# Design review: a minibinder against an HK97 gp10 family phage protein

The target was an HK97 gp10 family phage protein from Brevibacillus, possibly a single domain of it.

Target sequence: MTRLDIDIDLNGLRTSGQRIASLMPAYRKKLLATMGRGAKRGMHDVLDEWKVEAVDLAPLDKGLLRRGIHTKVTGKSANLTATIQSSAVESSNGQRFDYAYYLHNVYPEKYGDSFQNPTTPGTIPNYLEKPAEENKERWKQMIEDEIKAEMSRAGYNIR

Starting binder: QSILSELIKNNLTFKSSGNTVGMTLNFGPSVIIKILFALKMEQGEEDPEEVEEEIEEALEEIEGKSPEELAALDEEDDEDDEDD

The predicted pose of the binder on its target:
């Protein structure tokens, strides 16, 4: 660790600074819980947008791919994972085939990132990843905003 | 961009694995210490040298502990609700 990584100047924190070492376990737990509540809310909001965009990009055909898009947030405190997953498993003659897996893992290697003749214009094989590539920075900002809002509600001085 | 904003954004990581994509937020102890001091910097009232010494003391307290000792510092976490 270097002091440059901590170039936060804690002017105005004399009481708090005096207690950081003695309060770390409890204060850390409170801060993590507060940030975690904000992060969870932000992650759910991002996943809702992600799902809407992924549904619009997924092939419409039978609706199976679109109905198979699911989101969740797991973890605790501010150690969280938000995921979006697509599964469209069909069984035929005892064989399982996951069309969502095929479109994301096999199709691009064989045919590229676009459908050559899509039944529904604007649909793509990588319908989960494309929204993330286009919105990554905005979605990070949305989560940060929710974390800061929750911290403000909990009494932290945030600007 | 503020220091707090950078700490939050730098610890949000996007991952992709086939038909599962996501993001992870993970704040380790040193990042939490930096966030605490970024919060205090937003108030702008402390002596910089005194604060840097307290940061260093807090970081040394954490770095000088084994994984078992760090686990003993945390109270039982009964509020780890997980979404599916």
């Amino acid at each position: 660790m270097t002091r440059l990584d901590i170039d936060i100047d804690l002017n105005g924190l004399r009481t708090s600074g005096q207690r950081i070492a003695s309060l770390m376990p409890a204060y850390r737990k409170k801060l993590l819980a507060t940030m975690g509540r904000g992060a969870k809310r932000g992650m759910h909001d991002v996943l809702d947008e992600w799902k809407v965009e992924a549904v619009d990009l997924a092939p419409l055909d039978k609706g199976l791919l679109r109905r198979g898009i699911h989101t969740k947030v797991t973890g605790k405190s501010a150690n969280l994972t938000a995921t979006i997953q697509s599964s469209a498993v069909e069984s035929s003659n005892g064989q399982r085939f996951d069309y969502a897996y095929y479109l994301h893992n096999v199709y691009p290697e064989k045919y590229g990132d676009s459908f050559q003749n899509p039944t529904t214009p604007g649909t793509i094989p990588n319908y989960l990843e494309k929204p993330a590539e286009e919105n990554k920075e905005r979605w990070k900002q949305m989560i940060e905003d929710e974390i800061k809002a929750e911290m403000s509600r909990a009494g932290y001085n945030i600007r | 961009q503020s220091i707090l904003s950078e700490l939050i954004k730098n610890n949000l990581t996007f991952k992709s694995s086939g038909n599962t994509v996501g993001m992870t937020l993970n704040f380790g102890p040193s990042v939490i210490i930096k966030i605490l001091f970024a919060l205090k910097m937003e108030q702008g009232e402390e002596d910089p040298e005194e604060v840097e010494e307290e940061i260093e003391e807090a970081l040394e307290e954490i770095e000088g502990k084994s994984p078992e000792e760090l686990a003993a510092l945390d109270e039982e976490d009964d509020e780890d609700d997980e979404d599916d």

All structures and binding effects described here were predicted by computation, not measured in a laboratory.

Trial 1. The binder changes were leucine 12 to methionine, leucine 36 to valine and glutamate 45 to tyrosine. Leu12 had packed on target Lys140 and Ile143, helical Leu36 on Tyr27 and Leu31, and Glu45 had only grazed the target. If tested, this variant should come out level with the starting design, which was kept. In a shifted pose, Met12 added target Glu144 and Val36 traded Leu31 for Leu10 and Met24, apparently an even exchange of packing.

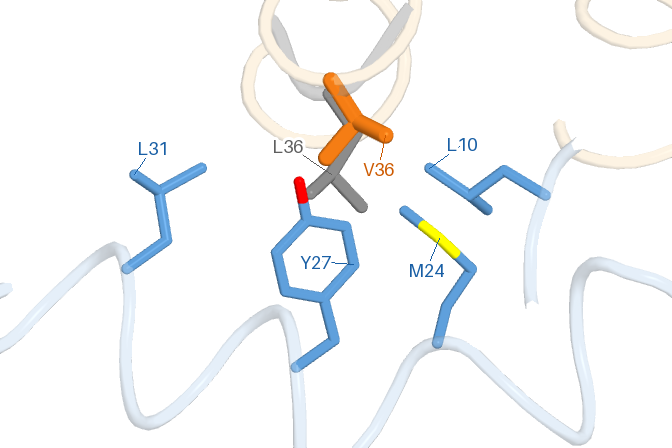
Leucine 36 to valine, with the old side chain gray, the new one orange, and target Leu10, Met24, Tyr27 and Leu31 blue. Dashes in these pictures mark polar contacts in a single prediction; only those that persist from model to model count as bonds in the text.

Trial 2. The changes were leucine 4 to isoleucine, phenylalanine 27 to isoleucine and isoleucine 35 to valine. Leu4, in the first helix, had touched target Lys148; loop residue Phe27, Leu32, Met35 and Ala78; and Ile35, Met35. Compared with the starting design, the variant showed a predicted gain in affinity and became the best design so far. The pose shifted: Ile4 spread onto target Glu144, Ile147, Met151 and Ile158, Ile27 formed a backbone hydrogen bond with Ala78, and Val35 added Leu31. Broader hydrophobic contact may have helped, though no change was isolated.

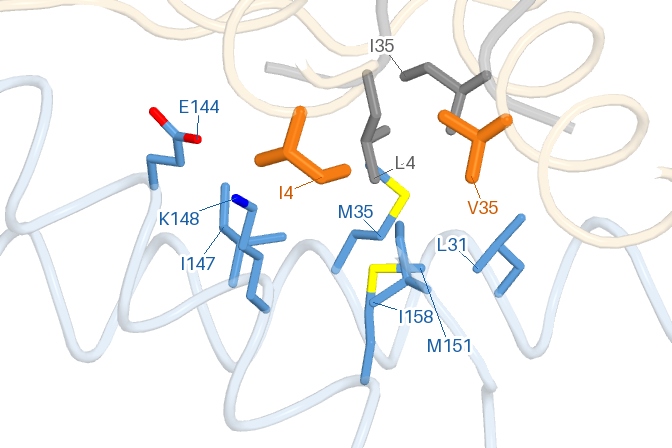
Leucine 4 to isoleucine and isoleucine 35 to valine, with target Leu31, Met35, Ile147 and Met151.

Trial 3. The changes were isoleucine 8 to valine, glycine 22 to serine and leucine 36 to phenylalanine. Ile8 had rested on target Lys140 and Glu144, strand residue Gly22 had made little contact, and Leu36 now met Ile20, Arg28 and Leu31. Together they produced predicted binding equivalent to the best design so far and were dropped. Val8 kept its partners, Ser22 reached target Thr83 as binder Thr20 lost it, and Phe36 moved to Met24 and Tyr27. Contact seemed merely redistributed.

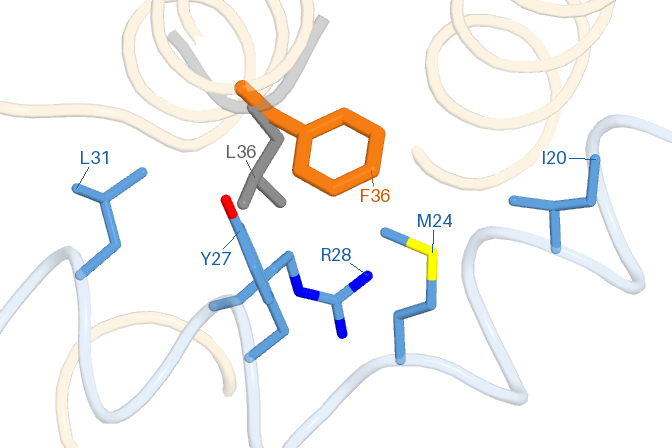
Leucine 36 to phenylalanine among target Ile20, Met24, Tyr27, Arg28 and Leu31.

Trial 4. Leucine 36 to phenylalanine was combined with leucine 73 to glutamate and aspartate 84 to asparagine. Leu36 had the same partners, Leu73 had brushed target Arg28, and terminal Asp84 had no lasting contact. The computed verdict was neutral for binding, and nothing was kept. Phe36 covered target Leu10, Ile20, Met24 and Tyr27, and Glu73 formed a salt bridge with Arg28. Exposed salt bridges compete with water, which may have limited its value.

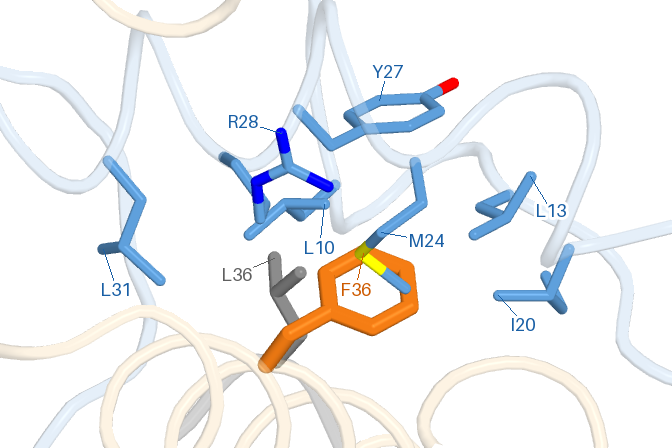
Leucine 36 to phenylalanine with target Leu10, Ile20, Met24 and Tyr27.

Trial 5. The changes were glycine 18 to histidine, methionine 23 to tryptophan and glutamate 42 to tryptophan. Gly18 had skirted target Tyr101, strand residue Met23 had packed among Val46, Trp50, Ala82 and Ile143, and Glu42 had paired with Arg159. Predicted binding suffered greatly, and the variant was discarded. The pose moved, His18 met target Tyr101, Trp42 lost the salt bridge, and Trp23 left Val46 and Trp50 for Lys136 and Lys140. The rigid ring was probably too large for methionine's pocket, although the other changes may have contributed.

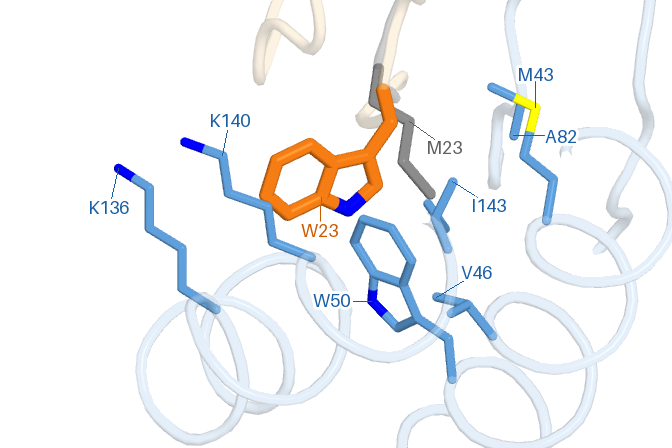
Methionine 23 to tryptophan with target Val46, Trp50, Lys136, Lys140 and Ile143.

Trial 6. The changes were isoleucine 4 to valine, leucine 25 to tyrosine and leucine 73 to alanine. Ile4 had covered the patch around target Ile147, Leu25 had paired its backbone with Leu80, and Leu73 had brushed Arg28. In a test, this variant should tie with the best design so far, which stood. Val4 retained only target Ile158, while Tyr25 kept the pairing and packed on Ala39, Ala78, Leu80 and Ile147, perhaps offsetting that loss.

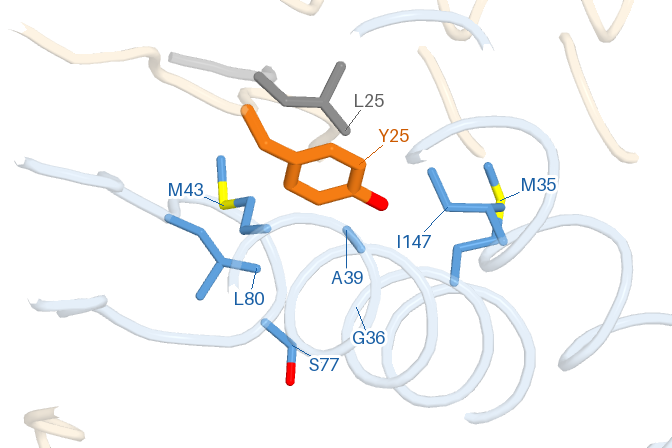
Leucine 25 to tyrosine near target Ala39, Leu80 and Ile147.

Trial 7. The changes were leucine 12 to histidine, valine 35 to asparagine and leucine 39 to phenylalanine. Leu12 had touched target Lys140; Val35, Leu31 and Met35; and Leu39, Met151, Tyr156 and Ile158. Against the best design so far, the variant showed a large predicted loss of affinity and was rejected. Its placement was too uncertain to read contacts. Polar asparagine against a hydrophobic surface was one plausible cause, crowding by Phe39 another.

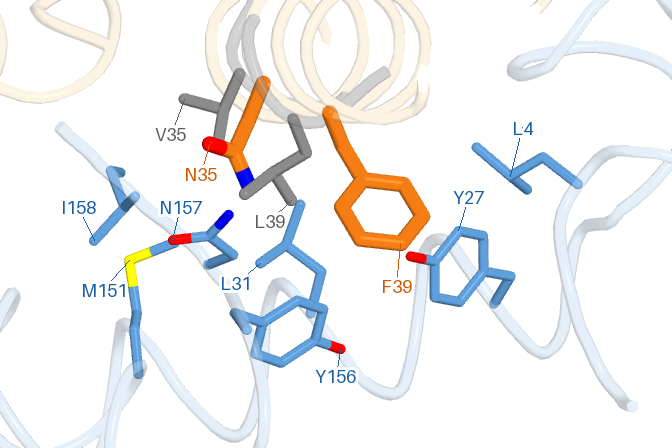
Leucine 39 to phenylalanine and valine 35 to asparagine, overlaid on the earlier pose, near target Leu31, Met151 and Tyr156.

Trial 8. The changes were asparagine 26 to glutamate, isoleucine 32 to threonine and glutamate 42 to glutamine. Asn26 had grazed target Ala78 and Asn79, helical Ile32 had packed on Arg28, Leu31 and Leu32, and Glu42 had paired with Arg159. They produced equivalent modelled binding and were not retained. Thr32, branched like isoleucine, traded target Leu32 for Met35. Glu26 stayed peripheral, and Gln42 lost the salt bridge, suggesting that it was dispensable.

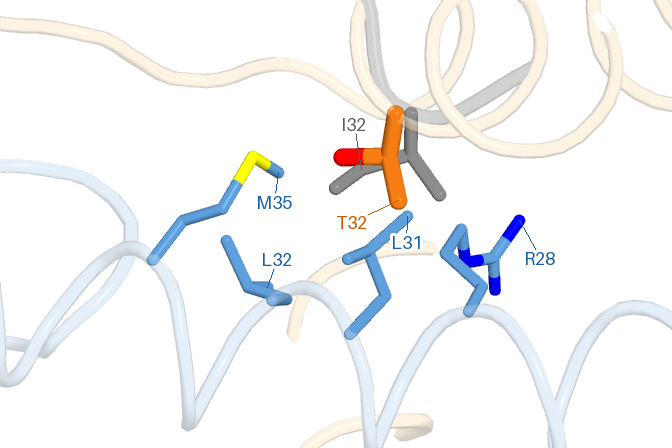
Isoleucine 32 to threonine with target Arg28, Leu31, Leu32 and Met35.

Trial 9. The changes were lysine 40 to arginine, glutamate 57 to alanine and aspartate 77 to glutamate. Lys40 had brushed target Ser16, Glu57 had formed a salt bridge with Arg19, and Asp77 had no steady partner. The predicted effect on binding was neutral, so the best design so far remained. Arg40 only skimmed the target, and neither Ala57 nor Glu77 engaged it. This salt bridge too seemed to matter little.

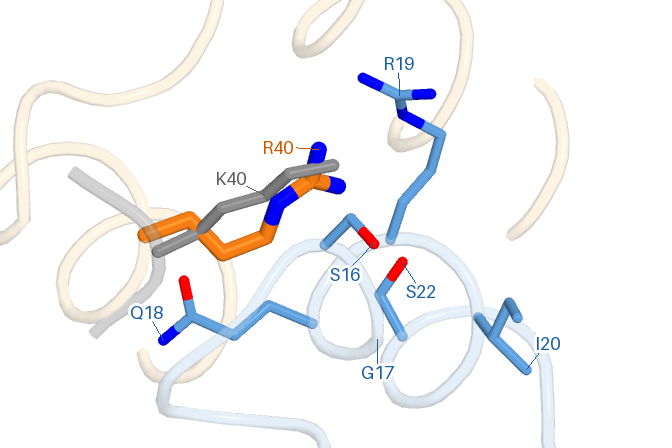
Lysine 40 to arginine near target Ser16, Gln18, Arg19 and Ser22.

Trial 10. The changes were leucine 12 to valine, leucine 25 to aspartate and leucine 36 to lysine. Leu12 had touched target Lys140, Leu25 had paired with Leu80, and Leu36 had packed on Ile20, Arg28 and Leu31. Computed binding suffered severely, and the changes were dropped. No reliable complex emerged. Positions 25 and 36 had accepted aromatic rings, so charge in these hydrophobic surroundings was a likelier cause than size, though Val12 could not be excluded.

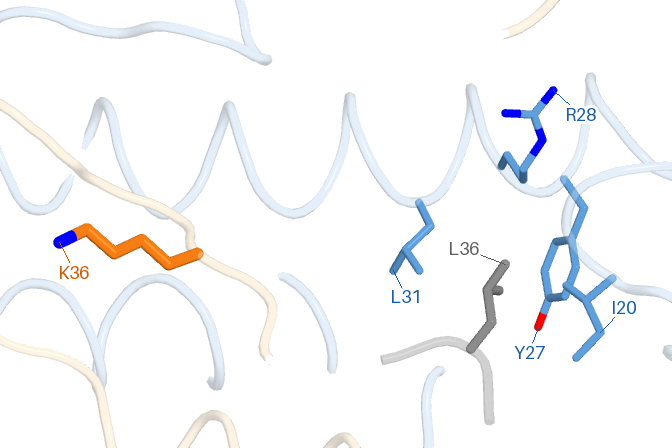
Leucine 36 to lysine, overlaid on the earlier pose, with target Ile20, Tyr27, Arg28 and Leu31.

Trial 11. The changes were isoleucine 4 to valine, leucine 12 to tyrosine and glutamate 45 to leucine. Ile4 had covered the target's Ile147 patch, Leu12 had touched Lys140, and Glu45 had paired with Arg3. If tested, the variant should match the best design so far, which was retained. In a shifted pose, Val4 held target Ile147, Met151 and Ile158, and Tyr12 hydrogen-bonded to Lys140 and Glu144, possibly balancing the lost salt bridge.

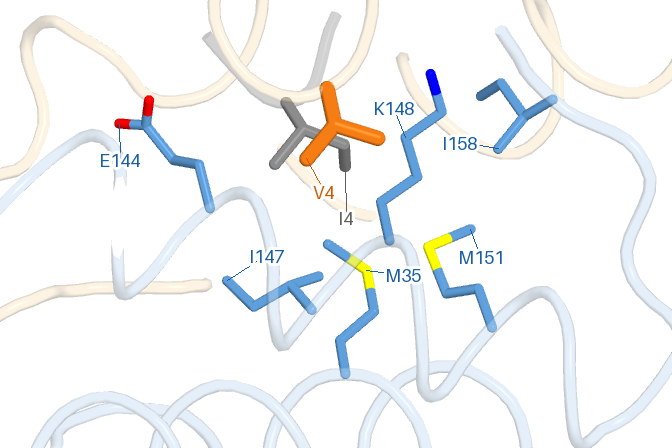
Isoleucine 4 to valine with target Glu144, Ile147, Lys148, Met151 and Ile158.

Trial 12. The changes were isoleucine 27 to serine, valine 35 to phenylalanine and aspartate 77 to tyrosine. Ile27 had packed on target Leu32 and Met35, Val35 on Leu31 and Met35, and Asp77 on nothing consistently. Relative to the best design so far, the variant lost predicted affinity and was set aside. Ser27 kept its backbone bond but lost its packing, Phe35 traded target Met35 for Met151, and Tyr77 reached Ala33. Poorer packing around target Met35 may have been responsible.

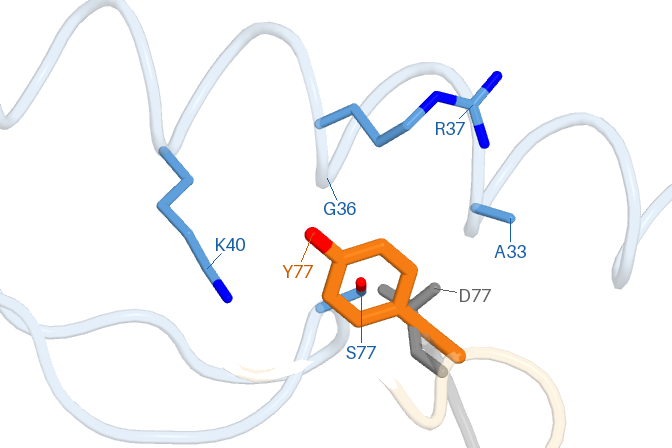
Aspartate 77 to tyrosine, with the old binder overlaid on the new pose, near target Ala33, Arg37 and Lys40.

Trial 13. The changes were lysine 40 to tyrosine, glutamate 45 to alanine and glutamate 57 to alanine. Lys40 had brushed target Ser16, while the glutamates had paired with Arg3 and Arg19, respectively. They produced equivalent predicted binding and were not carried forward. Tyr40 packed on target Leu13 and both alanines lost contact, again suggesting expendable salt bridges.

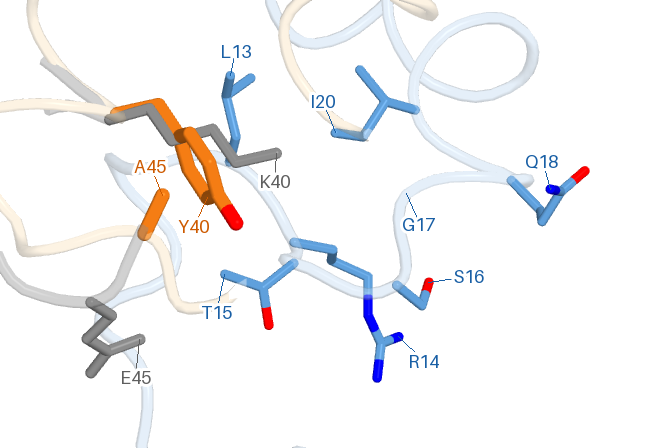
Lysine 40 to tyrosine and glutamate 45 to alanine, near target Leu13, Arg14 and Ser16.

Trial 14. The changes were threonine 20 to serine, isoleucine 55 to phenylalanine and leucine 73 to glutamate. Strand residue Thr20 had packed on target Thr83 and Gln85, Ile55 in the third helix had no stable contact, and Leu73 had brushed Arg28. The computed verdict was stabilizing for binding, making this the best design so far. Ser20 made lighter contact, Phe55 reached target Ile20 and Met24, and Glu73 packed on Pro25 and paired with Arg28. Since Glu73 had appeared in neutral trial 4, the new aromatic packing was the likelier contributor, though it was not isolated.

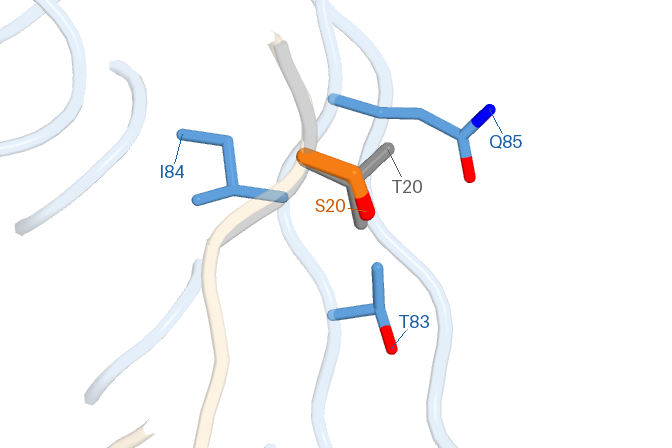
Threonine 20 to serine beside target Thr83, Ile84 and Gln85.

Trial 15. The changes were leucine 36 to phenylalanine, glutamate 42 to glutamine and aspartate 83 to glutamate. Leu36 had packed on target Tyr27, Arg28 and Leu31, and neither acidic residue had a steady partner. Predicted binding suffered, and the changes were dropped. Gln42 and Glu83 made only glancing contact. Phe36 traded target Arg28 for Met24, and binder Phe55 lost target Ile20. Phe36 had been tolerated alongside Ile55, so the two rings may have competed for space.

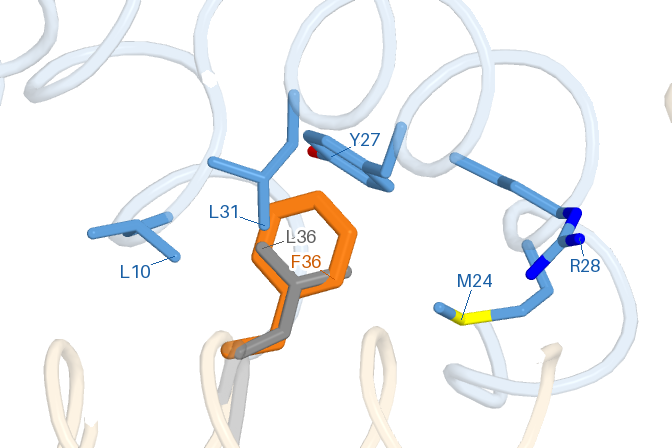
Leucine 36 to phenylalanine with target Met24, Tyr27, Arg28 and Leu31.

Trial 16. The changes were isoleucine 3 to tyrosine, threonine 24 to glutamate and isoleucine 27 to valine. Ile3 had grazed target Ile158, Thr24 had hydrogen-bonded to Thr81, and Ile27 had packed on Leu32 and Met35. If tested, this variant should fall behind the best design so far, which was kept. Tyr3 found no partner, Glu24 lost the hydrogen bond, and Val27 lost target Met35 and moved its backbone bond from Ala78 to Asn79. Either loss could have mattered.

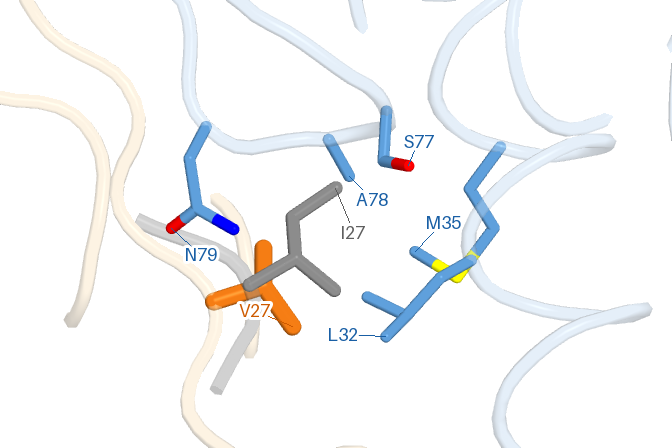
Isoleucine 27 to valine with target Leu32, Met35, Ala78 and Asn79.

The overall best design came from trial 14 and carried Ile4, Ser20, Ile27, Val35, Phe55 and Glu73. It was predicted to bind far better than the start, with a confidently modelled interface.

Final binder: QSIISELIKNNLTFKSSGNSVGMTLNIGPSVIIKVLFALKMEQGEEDPEEVEEEFEEALEEIEGKSPEELAAEDEEDDEDDEDD

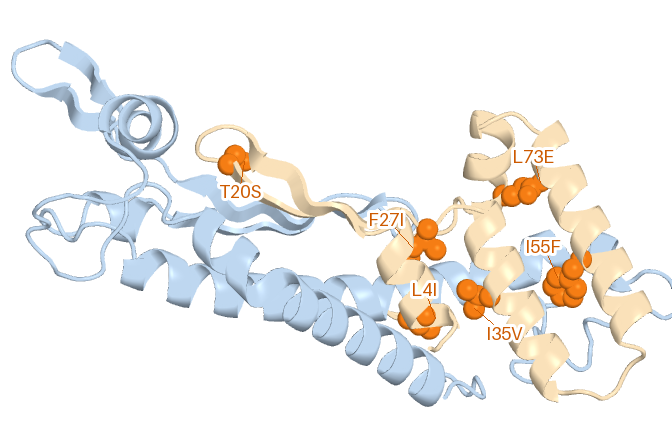
The final complex, with the target pale blue, the binder pale orange and the side chains that differ from the start as orange spheres.

The predictions favored a binder strand whose Val21, Met23 and Leu25 paired with the backbone of target Ile84, Ala82 and Leu80, with Thr24 hydrogen-bonded to Thr81. Binder Phe14, Val21 and flexible Met23 supplied hydrophobic packing around target Trp50. Elsewhere they favored a branched aliphatic residue at binder position 4 for target Ile147 and Met151, isoleucine at 27 for Leu32 and Met35, a small hydrophobe at 35 for Leu31, and leucine at 36 alongside phenylalanine at 55 for the helix spanning target Ile20 to Leu31. Binder Glu73 and Asp74 complemented target Arg28, but the salt bridges from positions 42, 45 and 57 appeared optional.

Although every change was tried in combination, the predictions argued for avoiding tryptophan at binder position 23, charge at 25 or 36, a residue smaller than isoleucine at 27, a polar or bulky one at 35, and phenylalanine at both 36 and 55.